# Shaping an antibody Fv against Peptidase M15

A cysteine set between a proline and a second cysteine marks a loop of bacterial Peptidase M15, the target studied here. The binder was an antibody Fv that met this loop and the surface around it.

Target sequence: MKRLNDFQLSKHFNLREFMCPCCGRVKIYPDLIEALELLRKYIGAKPIYITSGYRCPEHNRAIGGAPDSDHLYGYAADIVVEGMSGAALALAATAFPTLIKRIGTYDGNSEMVHIGIQDRSPLPSRWGPVWSEQERDDKNA

Starting Fv: VH: EVKLVESGGGLVQPGGSLSLSCAASGFFFRAYFMTWVRQPPGKALEWLALITNSSHGGTTEYSASVKGRFTISRDNSQSILYLQMNALRAEDSATYYCTRGQNGYYESDYWGQGTTLTVSS VL: DIQMTQSPASLSVSVGETVTITCRATKNVNDFLAWYQQKQGRSPQLLVYAADELEDGVPSRFSGSGSGTQFSLRINSLQSEDFGNYYCQHFMHLRSTFGGGTKLEIK

Every structure and change in binding below came from computation, and none was observed in an experiment. Binder residues carry H: for the heavy chain or L: for the light chain, and target residues have no prefix. Numbering is sequential along each chain and follows no antibody scheme. Each variant was built on, and compared with, the best design so far, called the baseline.

## 1. H:R30Y and H:S55L

Carrying H:R30Y and H:S55L, the binder was predicted to bind far worse than the baseline. H:R30 in CDR-H1 had formed a salt bridge with E111. H:S55 in CDR-H2 had hydrogen-bonded to T51 and, through its backbone, to R55, while lying against S52 and D78.

The variant had no reliable pose. Tyrosine lacks the charge for a salt bridge and leucine may have crowded the serine's polar niche, but either could have been responsible.

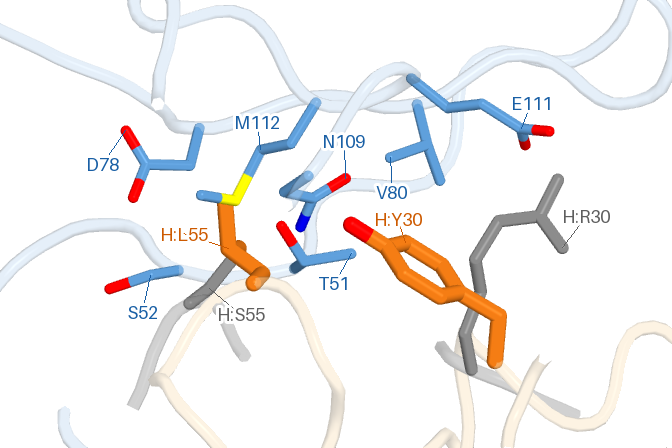
H:R30Y and H:S55L laid onto the earlier design's pose near T51, D78 and E111, with old side chains gray, new ones orange and target residues blue. Throughout, dashed lines are the polar contacts of just the one model drawn; the discussion ignores those that don't recur across predictions.

## 2. H:F28H and H:S54G

Taken together, H:F28H and H:S54G were expected to leave the binder far less tightly bound. H:F28 in CDR-H1 had rested on Y49, V80 and E82, and H:S54 in CDR-H2 had hydrogen-bonded to N109.

No placement could be trusted. Histidine is more polar than phenylalanine and plausibly suited the tyrosine and valine less, while glycine removed a hydroxyl. Their effects could not be separated.

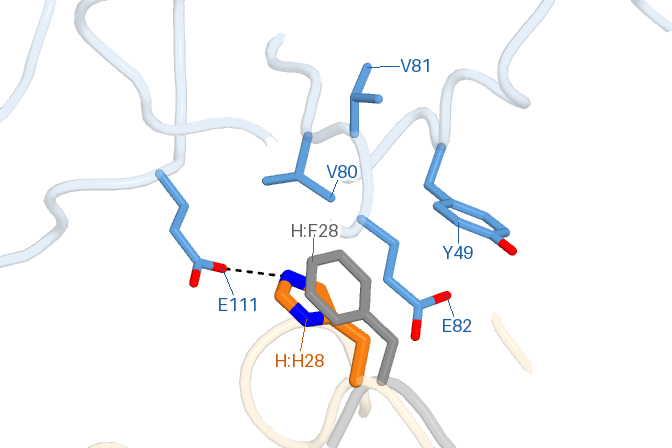
H:F28H with target residues Y49, V80, V81 and E82.

## 3. H:S55V and L:D52G

Incorporating H:S55V and L:D52G sharply reduced the predicted affinity. Valine replaced the hydroxyl that bonded to T51 with a branched, nonpolar group, and glycine removed the CDR-L2 side chain that touched M1.

The complex could not be modelled with confidence. A larger residue at H:55 had again accompanied a heavy loss, which suggested limited room, although neither case isolated it.

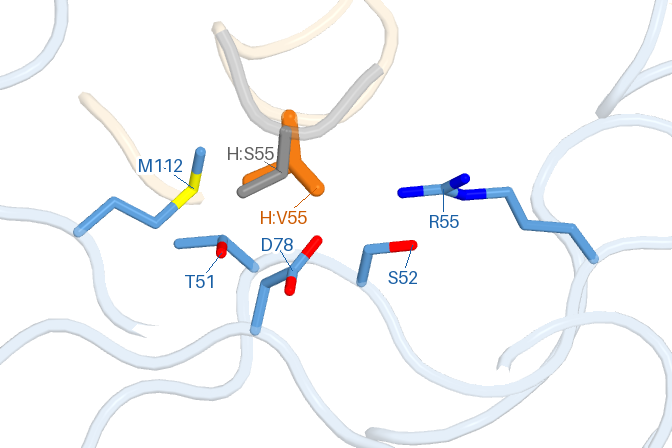
H:S55V with target residues T51, S52, R55 and D78.

## 4. L:H93V

With L:H93V, the modelled binder held the target far less firmly. L:H93 in CDR-L3 had made a backbone-to-backbone hydrogen bond with C22, and its side chain had also bonded to the C22 backbone.

This single substitution left no dependable pose. Valine cannot hydrogen-bond through its side chain, and its branching may also have disturbed the loop's backbone.

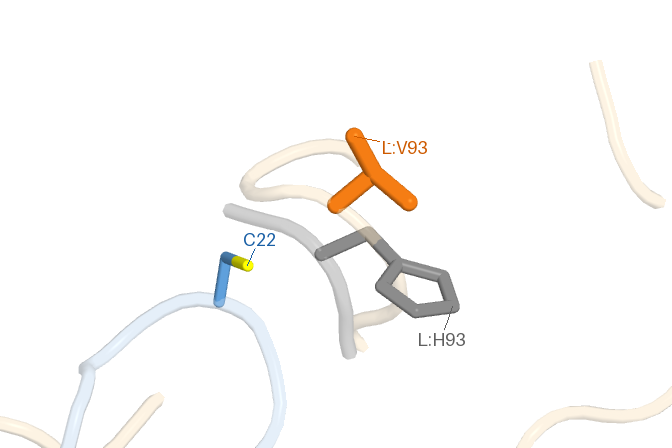
L:H93V with target residue C22.

## 5. H:A31V and L:N30R

The H:A31V and L:N30R variant, set against the baseline, was a stronger predicted binder. H:A31 in CDR-H1 had only grazed T51 and V80, whereas valine settled against both and reached Y49. In CDR-L1, L:R30 kept the asparagine's contact with L4 and its hydrogen bond to the C23 backbone.

The new contacts pointed to valine filling space over the target's strands, though the pairing left that unproven. Both substitutions were carried forward.

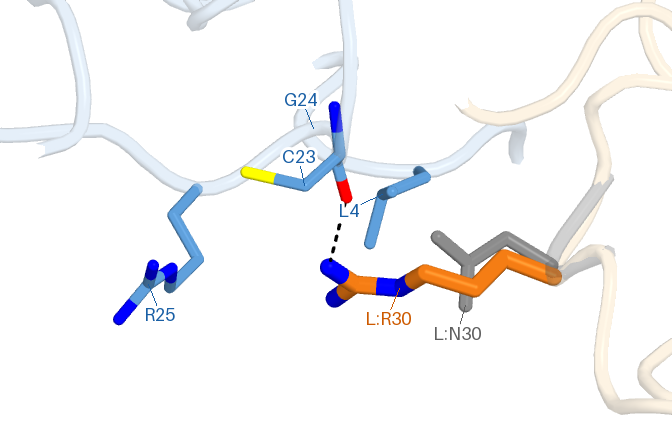
L:N30R with target residues L4, C23, G24 and R25.

## 6. H:S55T and L:D52P

For H:S55T with L:D52P, the prediction was looser binding. Threonine kept the hydrogen bond to T51 and added contacts with S52 and M112, but the backbone bond to R55 disappeared. Proline leaned on M1, which the aspartate had only brushed.

The extra methyl may have displaced CDR-H2, or proline may have strained CDR-L2. Added contact evidently did not guarantee a better fit.

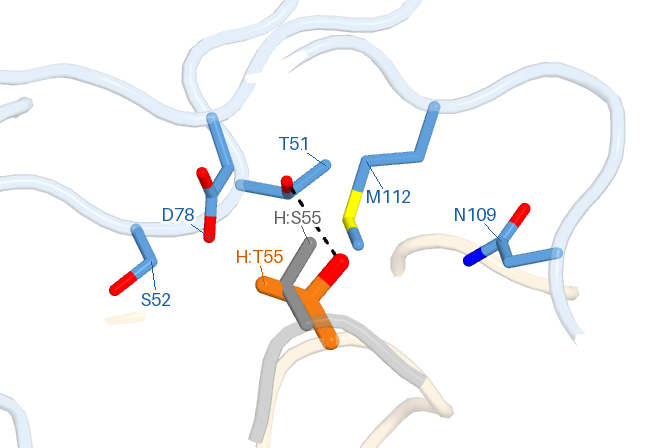
H:S55T with target residues T51, S52, D78 and M112.

## 7. L:E53W and L:L94V

Carrying L:E53W and L:L94V, the binder was computed to bind worse than the baseline. Tryptophan lay against R3 in CDR-L2, as glutamate had, but without a complementary charge. In CDR-L3, L:L94 had reached P21, C22 and H59, while the shorter valine touched only C22.

Lost nonpolar coverage was a reasonable explanation, though the tryptophan could have contributed.

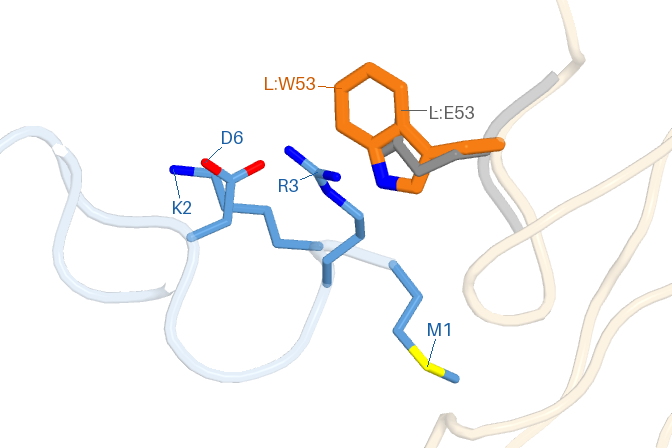
L:E53W with target residues M1, K2, R3 and D6.

## 8. H:V31F and H:F33Y

Taken as a pair, H:V31F and H:F33Y gave a variant expected to bind far less tightly. H:V31 had fitted against Y49, T51 and V80, and H:F33 had covered P21.

No credible pose emerged. Both substitutions enlarged CDR-H1 side chains already in contact with the target, so crowding by the new ring or the added hydroxyl was plausible.

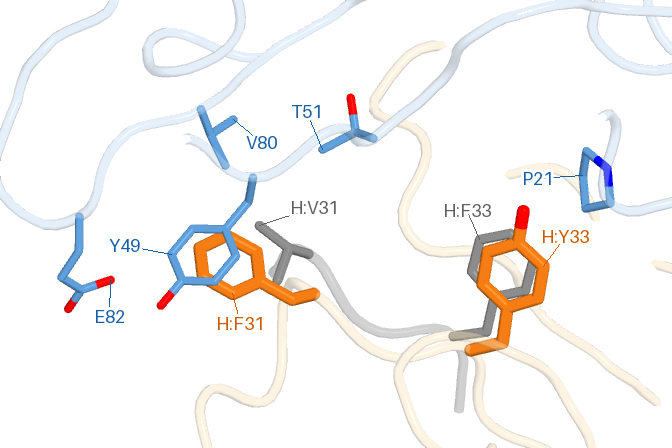
H:V31F and H:F33Y with target residues P21, Y49, T51 and V80.

## 9. H:S55A and L:R30N

Incorporating H:S55A and L:R30N left the predicted affinity about the same. Alanine gave up the hydrogen bonds to T51 and R55 and sat against T51, S52 and M112. The restored L:N30 met L4 and the C23 backbone just as arginine had.

Unless the two effects cancelled, neither the serine hydroxyl nor the arginine was contributing much. The baseline stayed as it was.

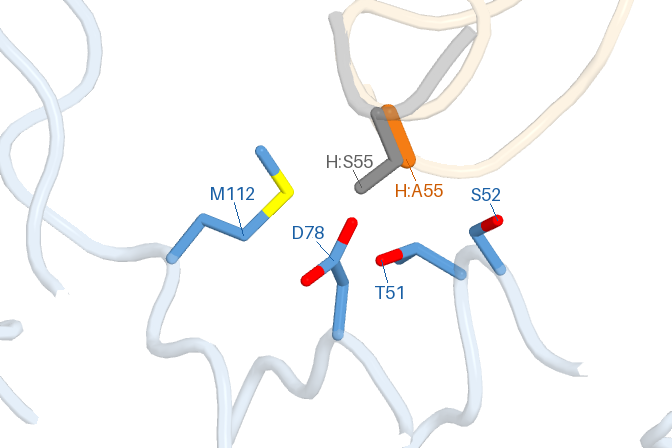
H:S55A with target residues T51, S52, D78 and M112.

## 10. H:H56M

With H:H56M, the binder was predicted to hold the target much less firmly. H:H56 in CDR-H2 had lain against P21 and S52 while hydrogen-bonding to H59 and the T51 backbone.

The variant could not be placed reliably. Methionine offers nonpolar surface but neither a flat ring nor histidine's hydrogen-bonding nitrogens, so this position probably needed both shape and polarity.

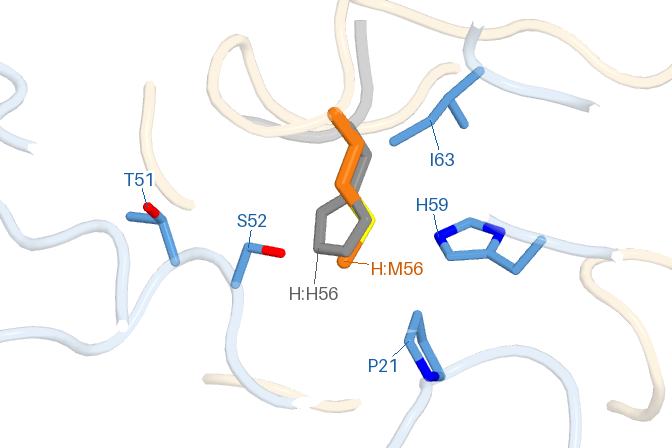
H:H56M with target residues P21, T51, S52 and H59.

## 11. L:E53R

The L:E53R variant, compared with the baseline, was a stronger binder in the model. Glutamate had touched R3 and, in the starting design, had sat close to the like-charged D6. Arginine formed a salt bridge with D6, although it now had a like charge nearby in R3.

Elsewhere, L:Y49 and L:A50 lost contact with R3, while H:N53 gained a hydrogen bond to the T51 backbone and H:S55 one to D78. Pairing with D6 apparently outweighed the repulsion. L:R53 joined the baseline.

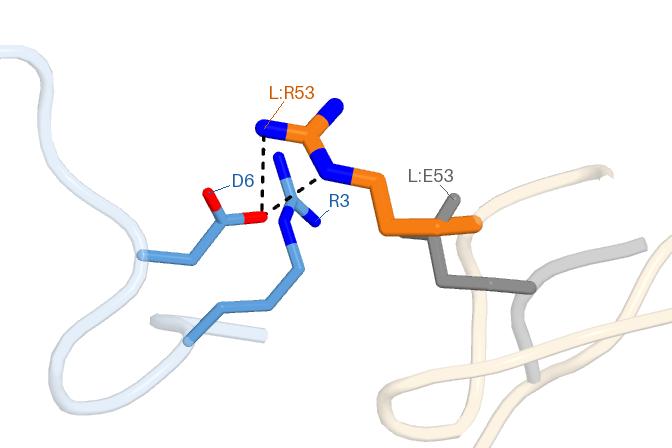
L:E53R with target residues R3 and D6.

## 12. L:R30N and L:R53E

As for L:R30N with L:R53E, the binder was predicted to bind more loosely. L:N30 preserved the contacts with L4 and C23, but L:E53 returned to R3 and gave up the D6 salt bridge. New contacts from L:D31 and L:F32 to L4 did not compensate.

Since the opposite exchange at L:53 had helped on its own, losing that arginine was the likelier cause.

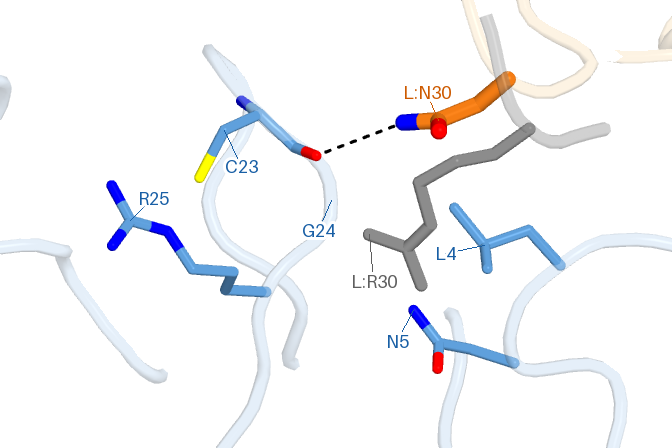
L:R30N with target residues L4, N5, C23 and G24.

## 13. H:S55G

Carrying H:S55G, the binder was computed to bind better than the baseline. Serine had hydrogen-bonded to T51, D78 and R55, whereas glycine made a backbone hydrogen bond to S52. H:N53 came against T51, H:H56 against H59 and L:D31 against R3, while H:V31 drew away from V80.

Removing the side chain probably let CDR-H2 settle closer. That reading fitted the paired variants, in which alanine was tolerated and threonine, valine and leucine all accompanied losses. H:G55 was kept.

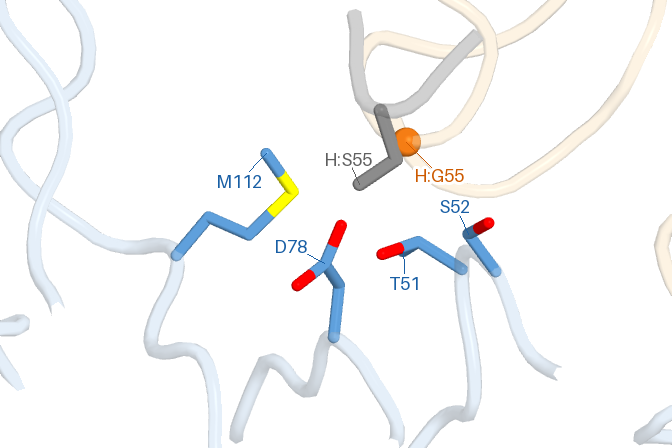
H:S55G with target residues T51, S52, D78 and M112.

## 14. L:R53Y

Taken alone, L:R53Y was expected to make the binder bind less tightly. Arginine had bridged to D6 despite lying near R16, and tyrosine simply rested on R3. L:D31 lost its salt bridge with R3 but gained a hydrogen bond to the L4 backbone, and H:Y106 lost its bond to the P21 backbone.

Together with the glutamate and tryptophan variants, this suggested that a positive charge for D6 mattered more here than covering R3.

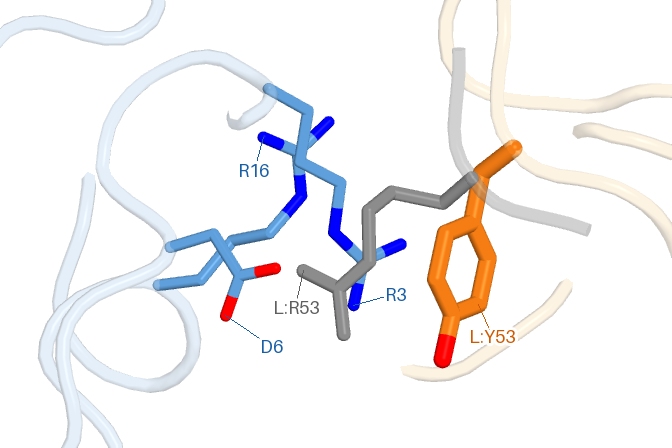
L:R53Y with target residues R3, D6 and R16.

## 15. H:N103L and L:R30N

Incorporating H:N103L and L:R30N boosted the predicted affinity. H:N103 in CDR-H3 had scarcely reached R16, whereas leucine lay against Y49, a suitable aromatic partner. L:N30 kept the C23 hydrogen bond and regained contact with L4.

Around them, H:G104 made a backbone hydrogen bond to R16, and L:D31 bonded to R16 and the L4 backbone. Contacts from H:Y105 to M19, H:Y106 to the P21 backbone and L:D31 to R3 were lost. Leucine was a plausible source of the gain, but it was never tested alone. Both substitutions were carried forward.

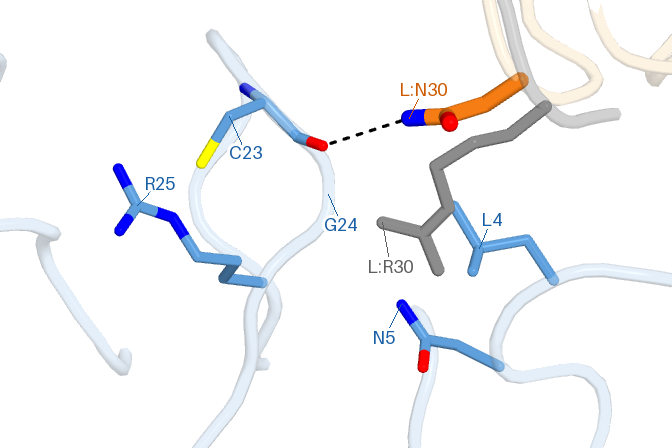
L:R30N with target residues L4, N5, C23 and G24.

## 16. H:V31S and H:S54A

With H:V31S and H:S54A, the modelled binder held the target far less firmly. Valine had covered Y49 and T51, but the smaller, polar serine touched only Y49. At H:54, alanine met M112 just as serine had.

Thinner packing over the strand may have contributed, but these modest contact changes did not explain so large a loss.

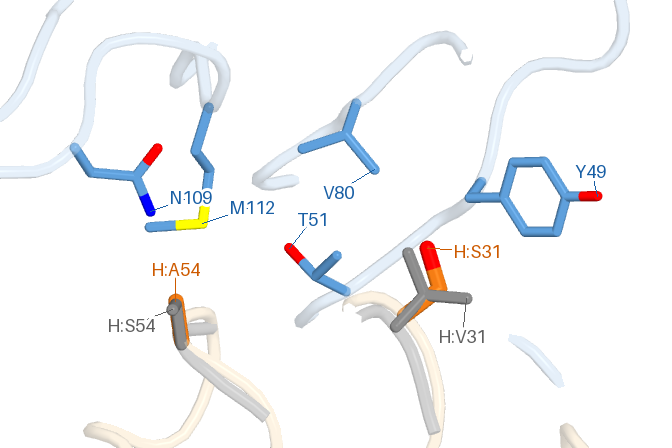
H:V31S and H:S54A with target residues Y49, T51, V80 and M112.

## The best design and the target's preferences

Variant 15 was the best overall and was predicted to bind far better than the start, with a confidently modelled interface. It carried H:A31V, H:S55G, H:N103L and L:E53R, with L:30 back at its original asparagine.

Final Fv: VH: EVKLVESGGGLVQPGGSLSLSCAASGFFFRVYFMTWVRQPPGKALEWLALITNSGHGGTTEYSASVKGRFTISRDNSQSILYLQMNALRAEDSATYYCTRGQLGYYESDYWGQGTTLTVSS VL: DIQMTQSPASLSVSVGETVTITCRATKNVNDFLAWYQQKQGRSPQLLVYAADRLEDGVPSRFSGSGSGTQFSLRINSLQSEDFGNYYCQHFMHLRSTFGGGTKLEIK

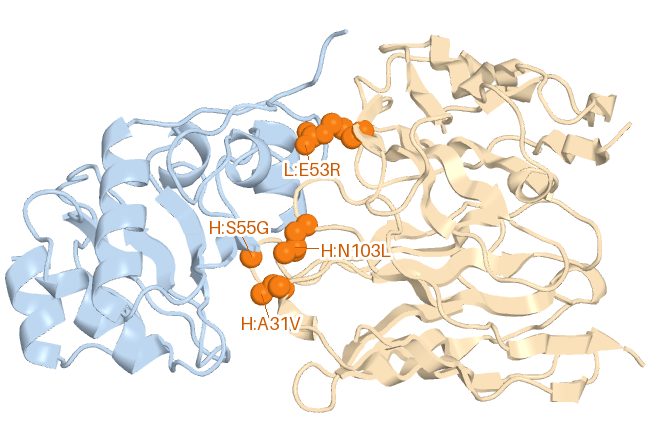
The whole final complex, with the target pale blue, the binder pale orange and side chains that differ from the start as orange spheres.

The predictions favored histidine at L:93, bonding to the C22 backbone, and at H:56, between P21, T51 and H59. They also favored glycine at H:55 beside the T51 and S52 strand, and arginine at L:53 to pair with D6. Each of these preferences was supported by a single substitution.

Evidence from paired substitutions was less direct. It favored nonpolar cover for Y49 from H:F28, H:V31 and H:L103, and for P21 from H:F33 and L:L94. It also supported keeping H:R30 opposite E111 and serine at H:54. At L:30, both asparagine and arginine reached the C23 backbone.

The predictions argued against nonpolar replacements for either histidine, bulk at H:55, and acidic or aromatic residues at L:53. More tentatively, they disfavored a shorter side chain at L:94 and either a large ring or a small polar group at H:31.